# Fitting a minibinder to bacterial thioredoxin

A tryptophan sits on the surface of bacterial thioredoxin, just ahead of the cysteine pair the protein uses to reduce disulfides. Its broad ring marks one side of our target site, which also includes acidic loop residues and a nonpolar patch on a helix.

The target sequence: MAAINVNEDDFDGVVTESETPVVVDFWAEWCGPCKQMSPHLEAVSEEMTGKVKIVKVNVDDYPLVGARYGVRGLPTLLMFKGGKVTATRNGAMNRQALTDWIKQSL

The starting minibinder, 78 residues long: GLSDAELDAIADEVLDELARRFRERATPGVREEFRAHFRRRYRALKRQADLSDAEIIRLLALGNPIIEQYVRNLLANQ

Modelled complex:
């Protein structure tokens, strides 16, 4: 499943109310490491369909979402389970590190 | 709402302060790019929330680590 950009109104329905764990990727167009990580996120999203949902929040388009969860730098990944943040990762990851982090956080 | 000229003036103040903190000088190109980014962020916040202009400027100005990361990136790549 391809990652989804969300706004403030959609965020709760897609992320906090989800029955499936959600990884939220906070990114911006100017963030080179964010863009380098994006294909890895897409690959993991396809590999783990049904086990985790991948969501992307562009912090330039939706600055309040990042502020709500205390995002201080990019990229930042948050794992949500049952409407709560249960894991945080700051900084970009390669494909294997991303897969490992997600599996460890499930 | 704030005009483009008012937004550019605020953006210039933010950029100048961050450049001083980072011990860098912004080229004219970086200044124009930061102004455009600042306007875009302002407009995004105006669309999404019922915030006053003062509240929006606090979110876009000094103390916002995302803005500081962006400016550091711009200055490093000029």

Every structure and change in binding described here is computed, with nothing measured in the lab.

The binder's helix 4 covers target Trp30 and the loop from Val71 to Leu74, while its helix 2 lies along target Asp60 to Leu64. Each design mutates the best sequence so far, called the working design.

## 1. Leu51→Val

Binder Leu51 lies in a loop and grazes target Leu64. The predicted interface for Leu51→Val is about as good as that of the starting design, so the mutation is dropped. Valine grazes the same residue, suggesting that a shorter side chain matters little at this edge.

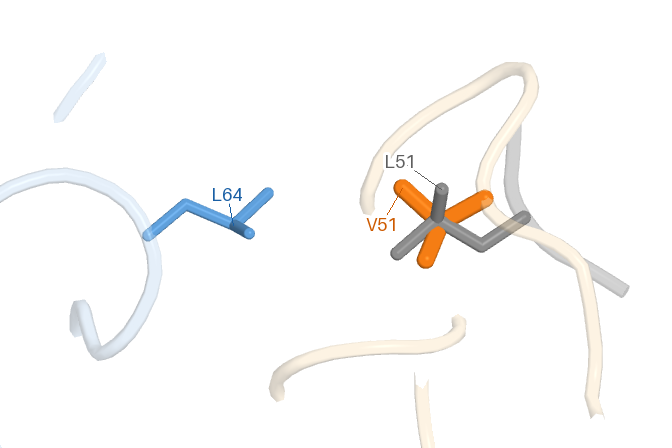
Leu51→Val beside target Leu64, with the old side chain in gray, the new one in orange and the target in blue. Here and below, any dashes link polar atoms that lie close in one sampled model; a bond that most other predictions lack is treated as absent in the text.

## 2. Pro65→Tyr

Pro65, in binder helix 4, rests against target Arg72. Carrying Pro65→Tyr, the modelled complex appears less stable than the working design, and proline stays. The variant has no reliable placement on the target. Tyrosine may be too bulky, or proline's rigid backbone may help shape the helix.

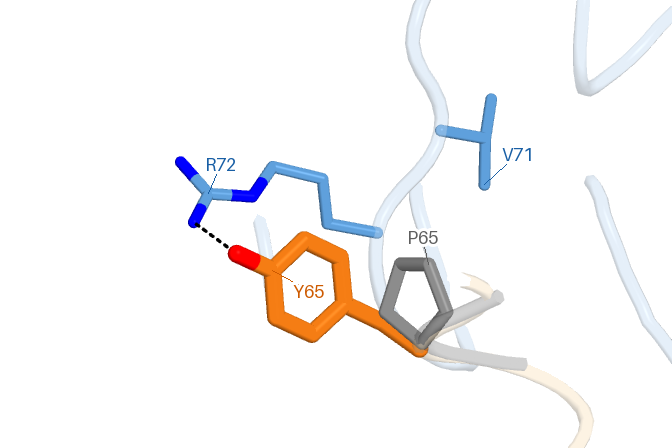
Pro65→Tyr with target Val71 and Arg72.

## 3. Glu32→Arg/Leu59→Met

Glu32, in binder helix 2, makes no lasting target contact, while Leu59 in helix 3 brushes target Leu64. With both mutations, the binder is predicted to hold the target about as firmly, and neither is kept. Arg32 also stays clear of the target. Met59 settles against Leu64, but the closer contact brings the pair no evident benefit.

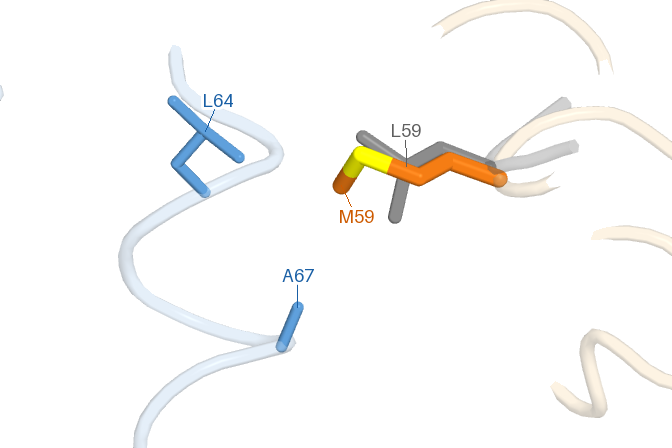
Leu59→Met with target Leu64 and Ala67.

## 4. Arg40→Pro

Arg40, in binder helix 2, only skims target Asp60. Relative to the working design, Arg40→Pro seems to leave predicted complex formation unaffected, so arginine remains. Proline makes no stable target contact, and binder Gln48 loses its contacts while His37 gains a hydrogen bond to target Asp60. Proline usually strains a helix, and the contacts do not explain this tolerance.

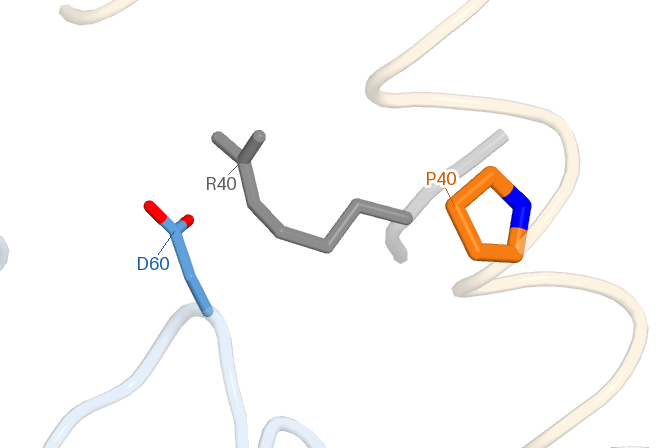
Arg40→Pro with target Asp60.

## 5. Ile66→Leu/Tyr70→Gly

In binder helix 4, Ile66 nestles between target Trp30 and the Val71 to Leu74 loop, and Tyr70 also leans on Trp30. The predicted interface for this pair is far worse than the working design's, and both mutations are discarded.

No dependable bound structure emerges. Glycine removes a ring and tends to loosen helices, while leucine reshapes a closely surrounded side chain. Either could be responsible.

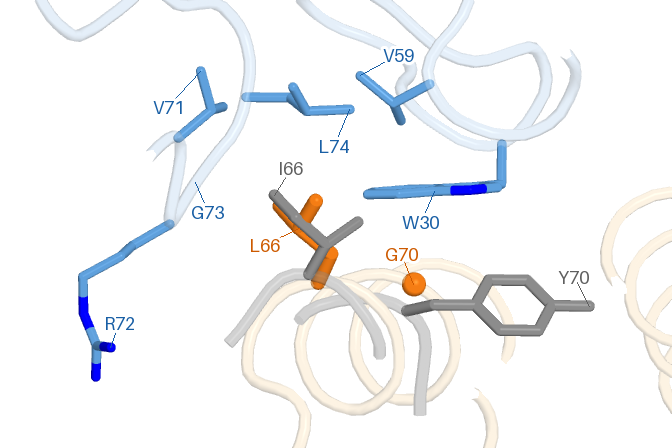
Ile66→Leu/Tyr70→Gly with target Trp30, Val59 and Val71 to Leu74.

## 6. Arg41→Tyr

Arg41, in binder helix 2, lies against target Asp60 and forms a salt bridge with it. Carrying Arg41→Tyr, the modelled complex appears more stable, and this becomes the working design.

Tyrosine gives up the salt bridge but still touches Asp60 and also reaches target Pro63. Packing by an uncharged side chain may be worth more here than a charge pair that competes with water.

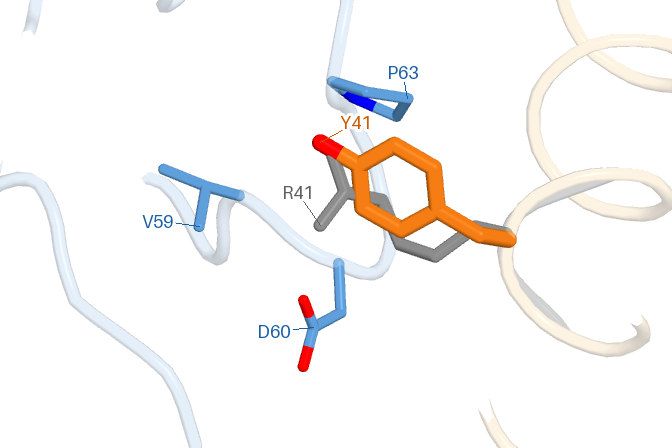
Arg41→Tyr with target Val59, Asp60 and Pro63.

## 7. Tyr41→Phe/Tyr70→Val

Binder Tyr41 contacts target Asp60 and Pro63, while binder Tyr70 contacts target Trp30. With both replaced, the binder is predicted to hold the target far less firmly, so the tyrosines stay.

The pose is too uncertain to read. Losing the ring beside Trp30 is a plausible cause, consistent with design 5, but the missing hydroxyl at position 41 cannot be excluded.

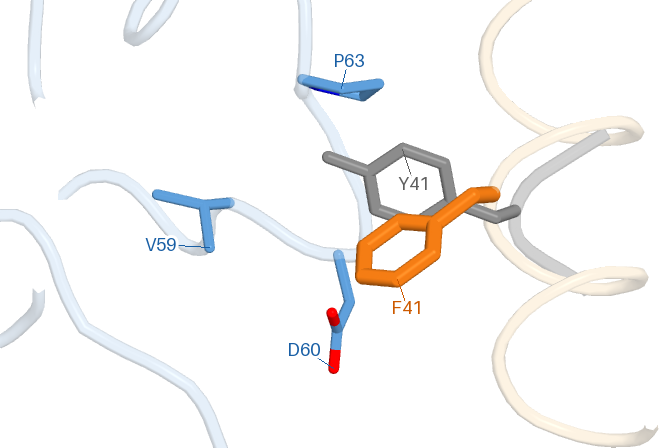
Tyr41→Phe with target Val59, Asp60 and Pro63.

## 8. Tyr41→Glu

This time binder Tyr41 changes alone, trading its ring against target Asp60 and Pro63 for an acid. Relative to the working design, the mutation is predicted to strongly disfavor complex formation and is dropped. No trustworthy contacts are available, though repulsion from target Asp60 and Asp61 is a likely cause, along with lost packing.

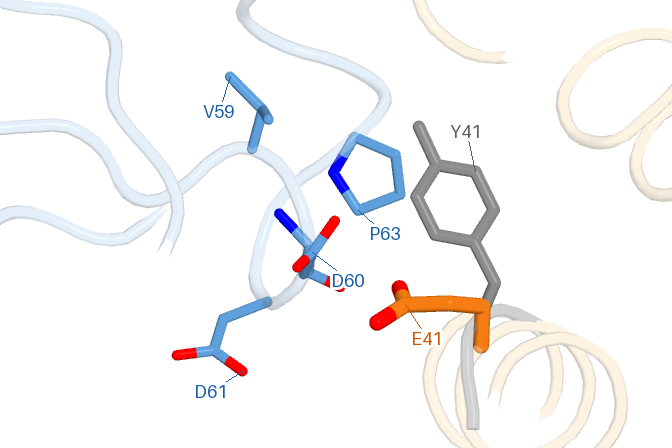
Tyr41→Glu laid onto the earlier design's pose, with target Val59, Asp60, Asp61 and Pro63.

## 9. Ala44→Phe/Pro65→Trp

Ala44 in binder helix 2 meets target Pro63, and Pro65 in helix 4 meets target Arg72. The predicted interface with the two aromatics is far worse than the working design's, and neither is kept. The binder finds no convincing position. Crowding would fit design 2, although the two mutations cannot be separated.

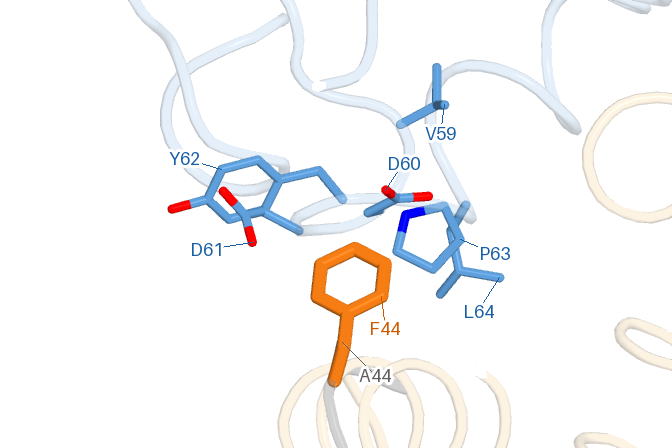
Ala44→Phe laid onto the earlier design's pose, with target Val59 through Leu64.

## 10. Gln48→Trp

Gln48, in binder helix 2, touches target Tyr62 and hydrogen bonds to the backbone of target Asp61. Carrying Gln48→Trp, the modelled complex appears about as stable as the working design, so glutamine stays. Tryptophan preserves both interactions and spreads onto target Asn7, Glu8 and Asp9. Covering such polar surface may offer little reward.

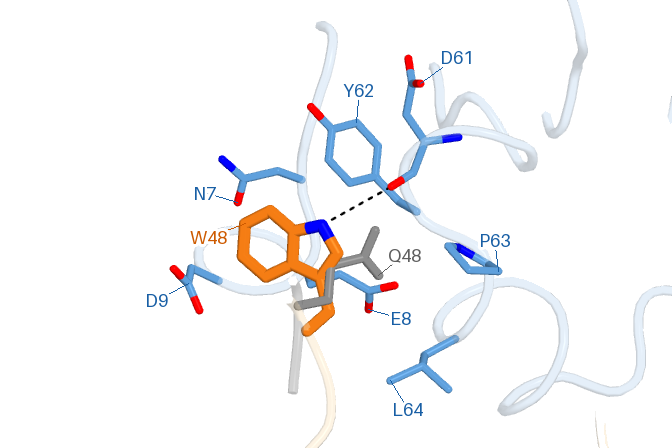
Gln48→Trp with target Asn7 to Asp9 and Asp61 to Leu64.

## 11. Leu45→Ile

Leu45, in binder helix 2, sits on the nonpolar patch formed by target Pro63 and Leu64. With Leu45→Ile, the binder is predicted to hold the target far more firmly. The working design now carries Tyr41 and Ile45.

Isoleucine touches the same residues, but farther along the helix, binder His37 and Arg40 now press against target Asp60, and His37 hydrogen bonds to it. The new shape may seat the whole helix better.

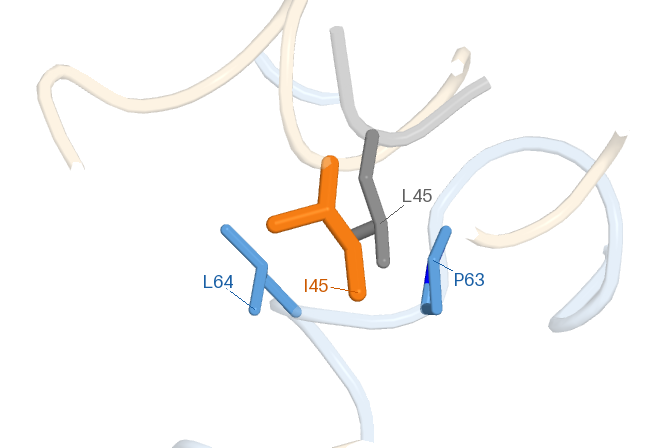
Leu45→Ile with target Pro63 and Leu64.

## 12. Ile45→Val/Leu59→Gln

Binder Ile45 covers target Pro63 and Leu64, and binder Leu59 just reaches the latter. Relative to the working design, this pair seems to disfavor complex formation in the prediction and is set aside.

Both new residues keep those partners, but the Asp60 contacts gained in design 11 disappear. Valine may be too small to seat the helix, though the polar glutamine could also contribute.

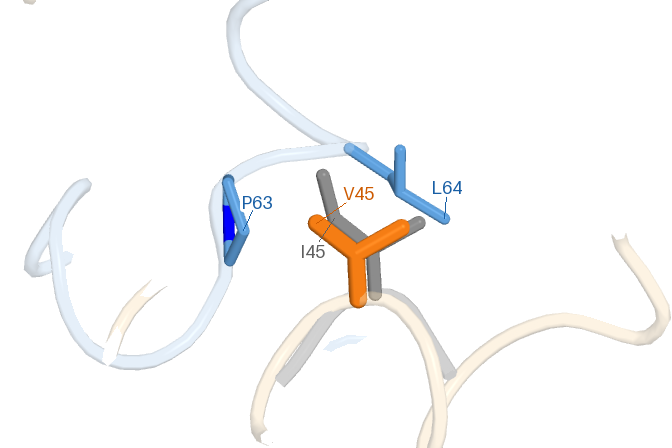
Ile45→Val with target Pro63 and Leu64.

## 13. Tyr41→Leu/Leu62→Asp

In the current working design, Tyr41 lies against target Asp60 and hydrogen bonds to it. Leu62, in a binder loop, has no consistent target contact. The predicted interface for the pair is better, and both mutations join Ile45 in the working design.

Leu41 touches Asp60 without the hydrogen bond, and Asp62 stays off the target. Elsewhere, binder Ile66 gains contact with target Val71, while binder His37 loses its hydrogen bond and Gln48 parts from target Glu8. These shifts neither clearly explain the gain nor show which mutation supplies it.

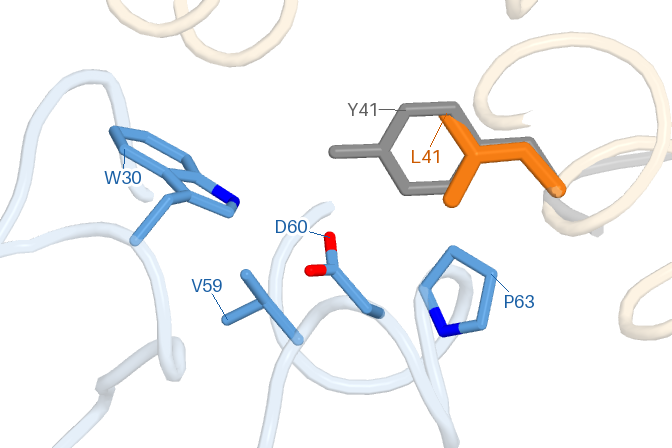
Tyr41→Leu with target Trp30, Val59, Asp60 and Pro63.

## 14. Arg40→Lys

Binder Arg40 now forms salt bridges with target Asp60 and Asp61. Carrying Arg40→Lys, the modelled complex appears about as stable, and arginine is retained. Lysine pairs only with Asp61. Together with the earlier tolerance of proline, this suggests that position 40 contributes little.

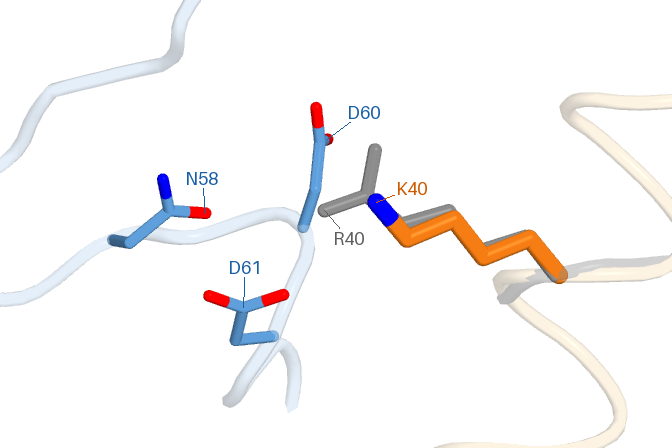
Arg40→Lys with target Asn58, Asp60 and Asp61.

## 15. Ile45→Met

Binder Ile45, resting on target Pro63 and Leu64, gives way to an unbranched side chain. With Ile45→Met, the binder is expected to hold the target about as firmly, so isoleucine stays. Methionine covers the same patch, so branching near the backbone seems unnecessary. The contacts leave open why leucine fared less well.

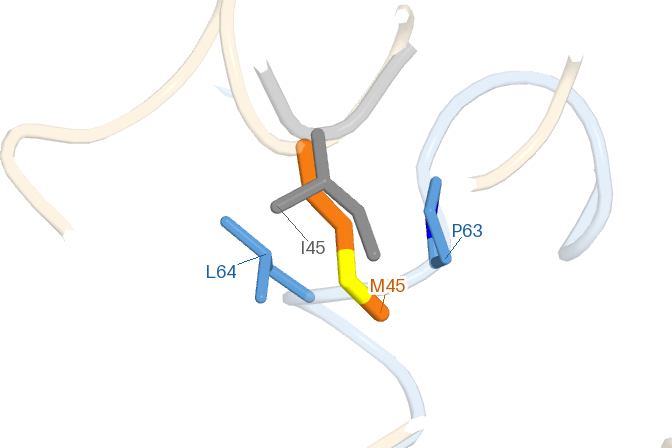
Ile45→Met with target Pro63 and Leu64.

## 16. Gln48→Arg

Binder Gln48 still touches target Tyr62 and hydrogen bonds to the Asp61 backbone. Relative to the working design, Gln48→Arg seems to leave predicted complex formation unchanged and is not adopted. Arginine instead forms salt bridges with target Glu8 and Asp9, apparently an even trade.

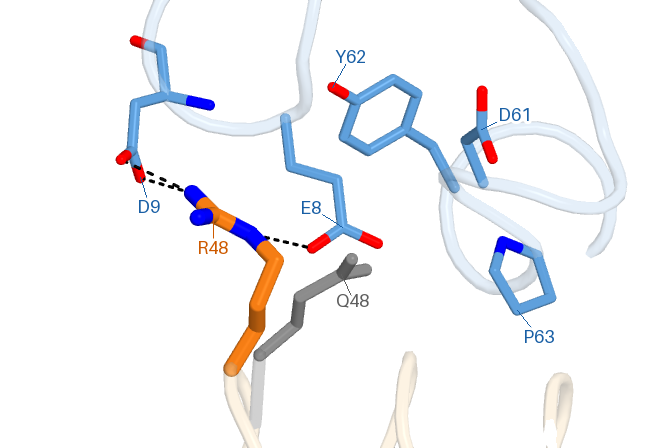
Gln48→Arg with target Glu8, Asp9, Asp61, Tyr62 and Pro63.

## What this target wants from a binder

The best of the series is design 13, which differs from the start by Arg41→Leu/Leu45→Ile/Leu62→Asp. Its interface is confidently predicted and ranks far above the starting one.

Its sequence: GLSDAELDAIADEVLDELARRFRERATPGVREEFRAHFRRLYRAIKRQADLSDAEIIRLLADGNPIIEQYVRNLLANQ

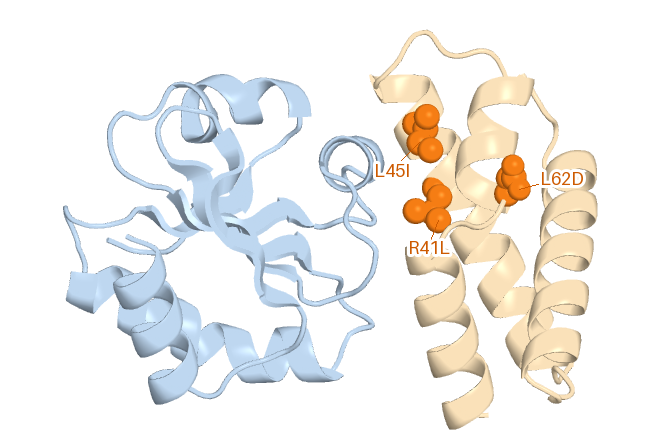
The whole final complex, with the target in pale blue, the binder in pale orange and side chains that differ from the start as orange spheres.

On binder helix 2, the predictions favor uncharged packing against target Asp60, Pro63 and Leu64. Position 45 does best with isoleucine or methionine. At position 41, tyrosine outranks arginine, and leucine ranks higher still when accompanied by binder Asp62. Glutamate there, facing the acidic loop, is one to avoid.

On helix 4, the predictions favor keeping compact Pro65 against target Arg72, with nonpolar Ile66 and aromatic Tyr70 around target Trp30, although those two were only changed in pairs of mutations. Binder Gln69, never varied, also touches Trp30 and hydrogen bonds to the backbone of target Leu74. Large rings fare poorly at position 65, alone or with another replacing Ala44.

Binder positions 40, 48 and 51 tolerate the substitutions tried, and new contacts or salt bridges from position 48 bring no predicted gain. The models favor well-fitted side chains over the target's nonpolar patch and undisturbed packing around its tryptophan.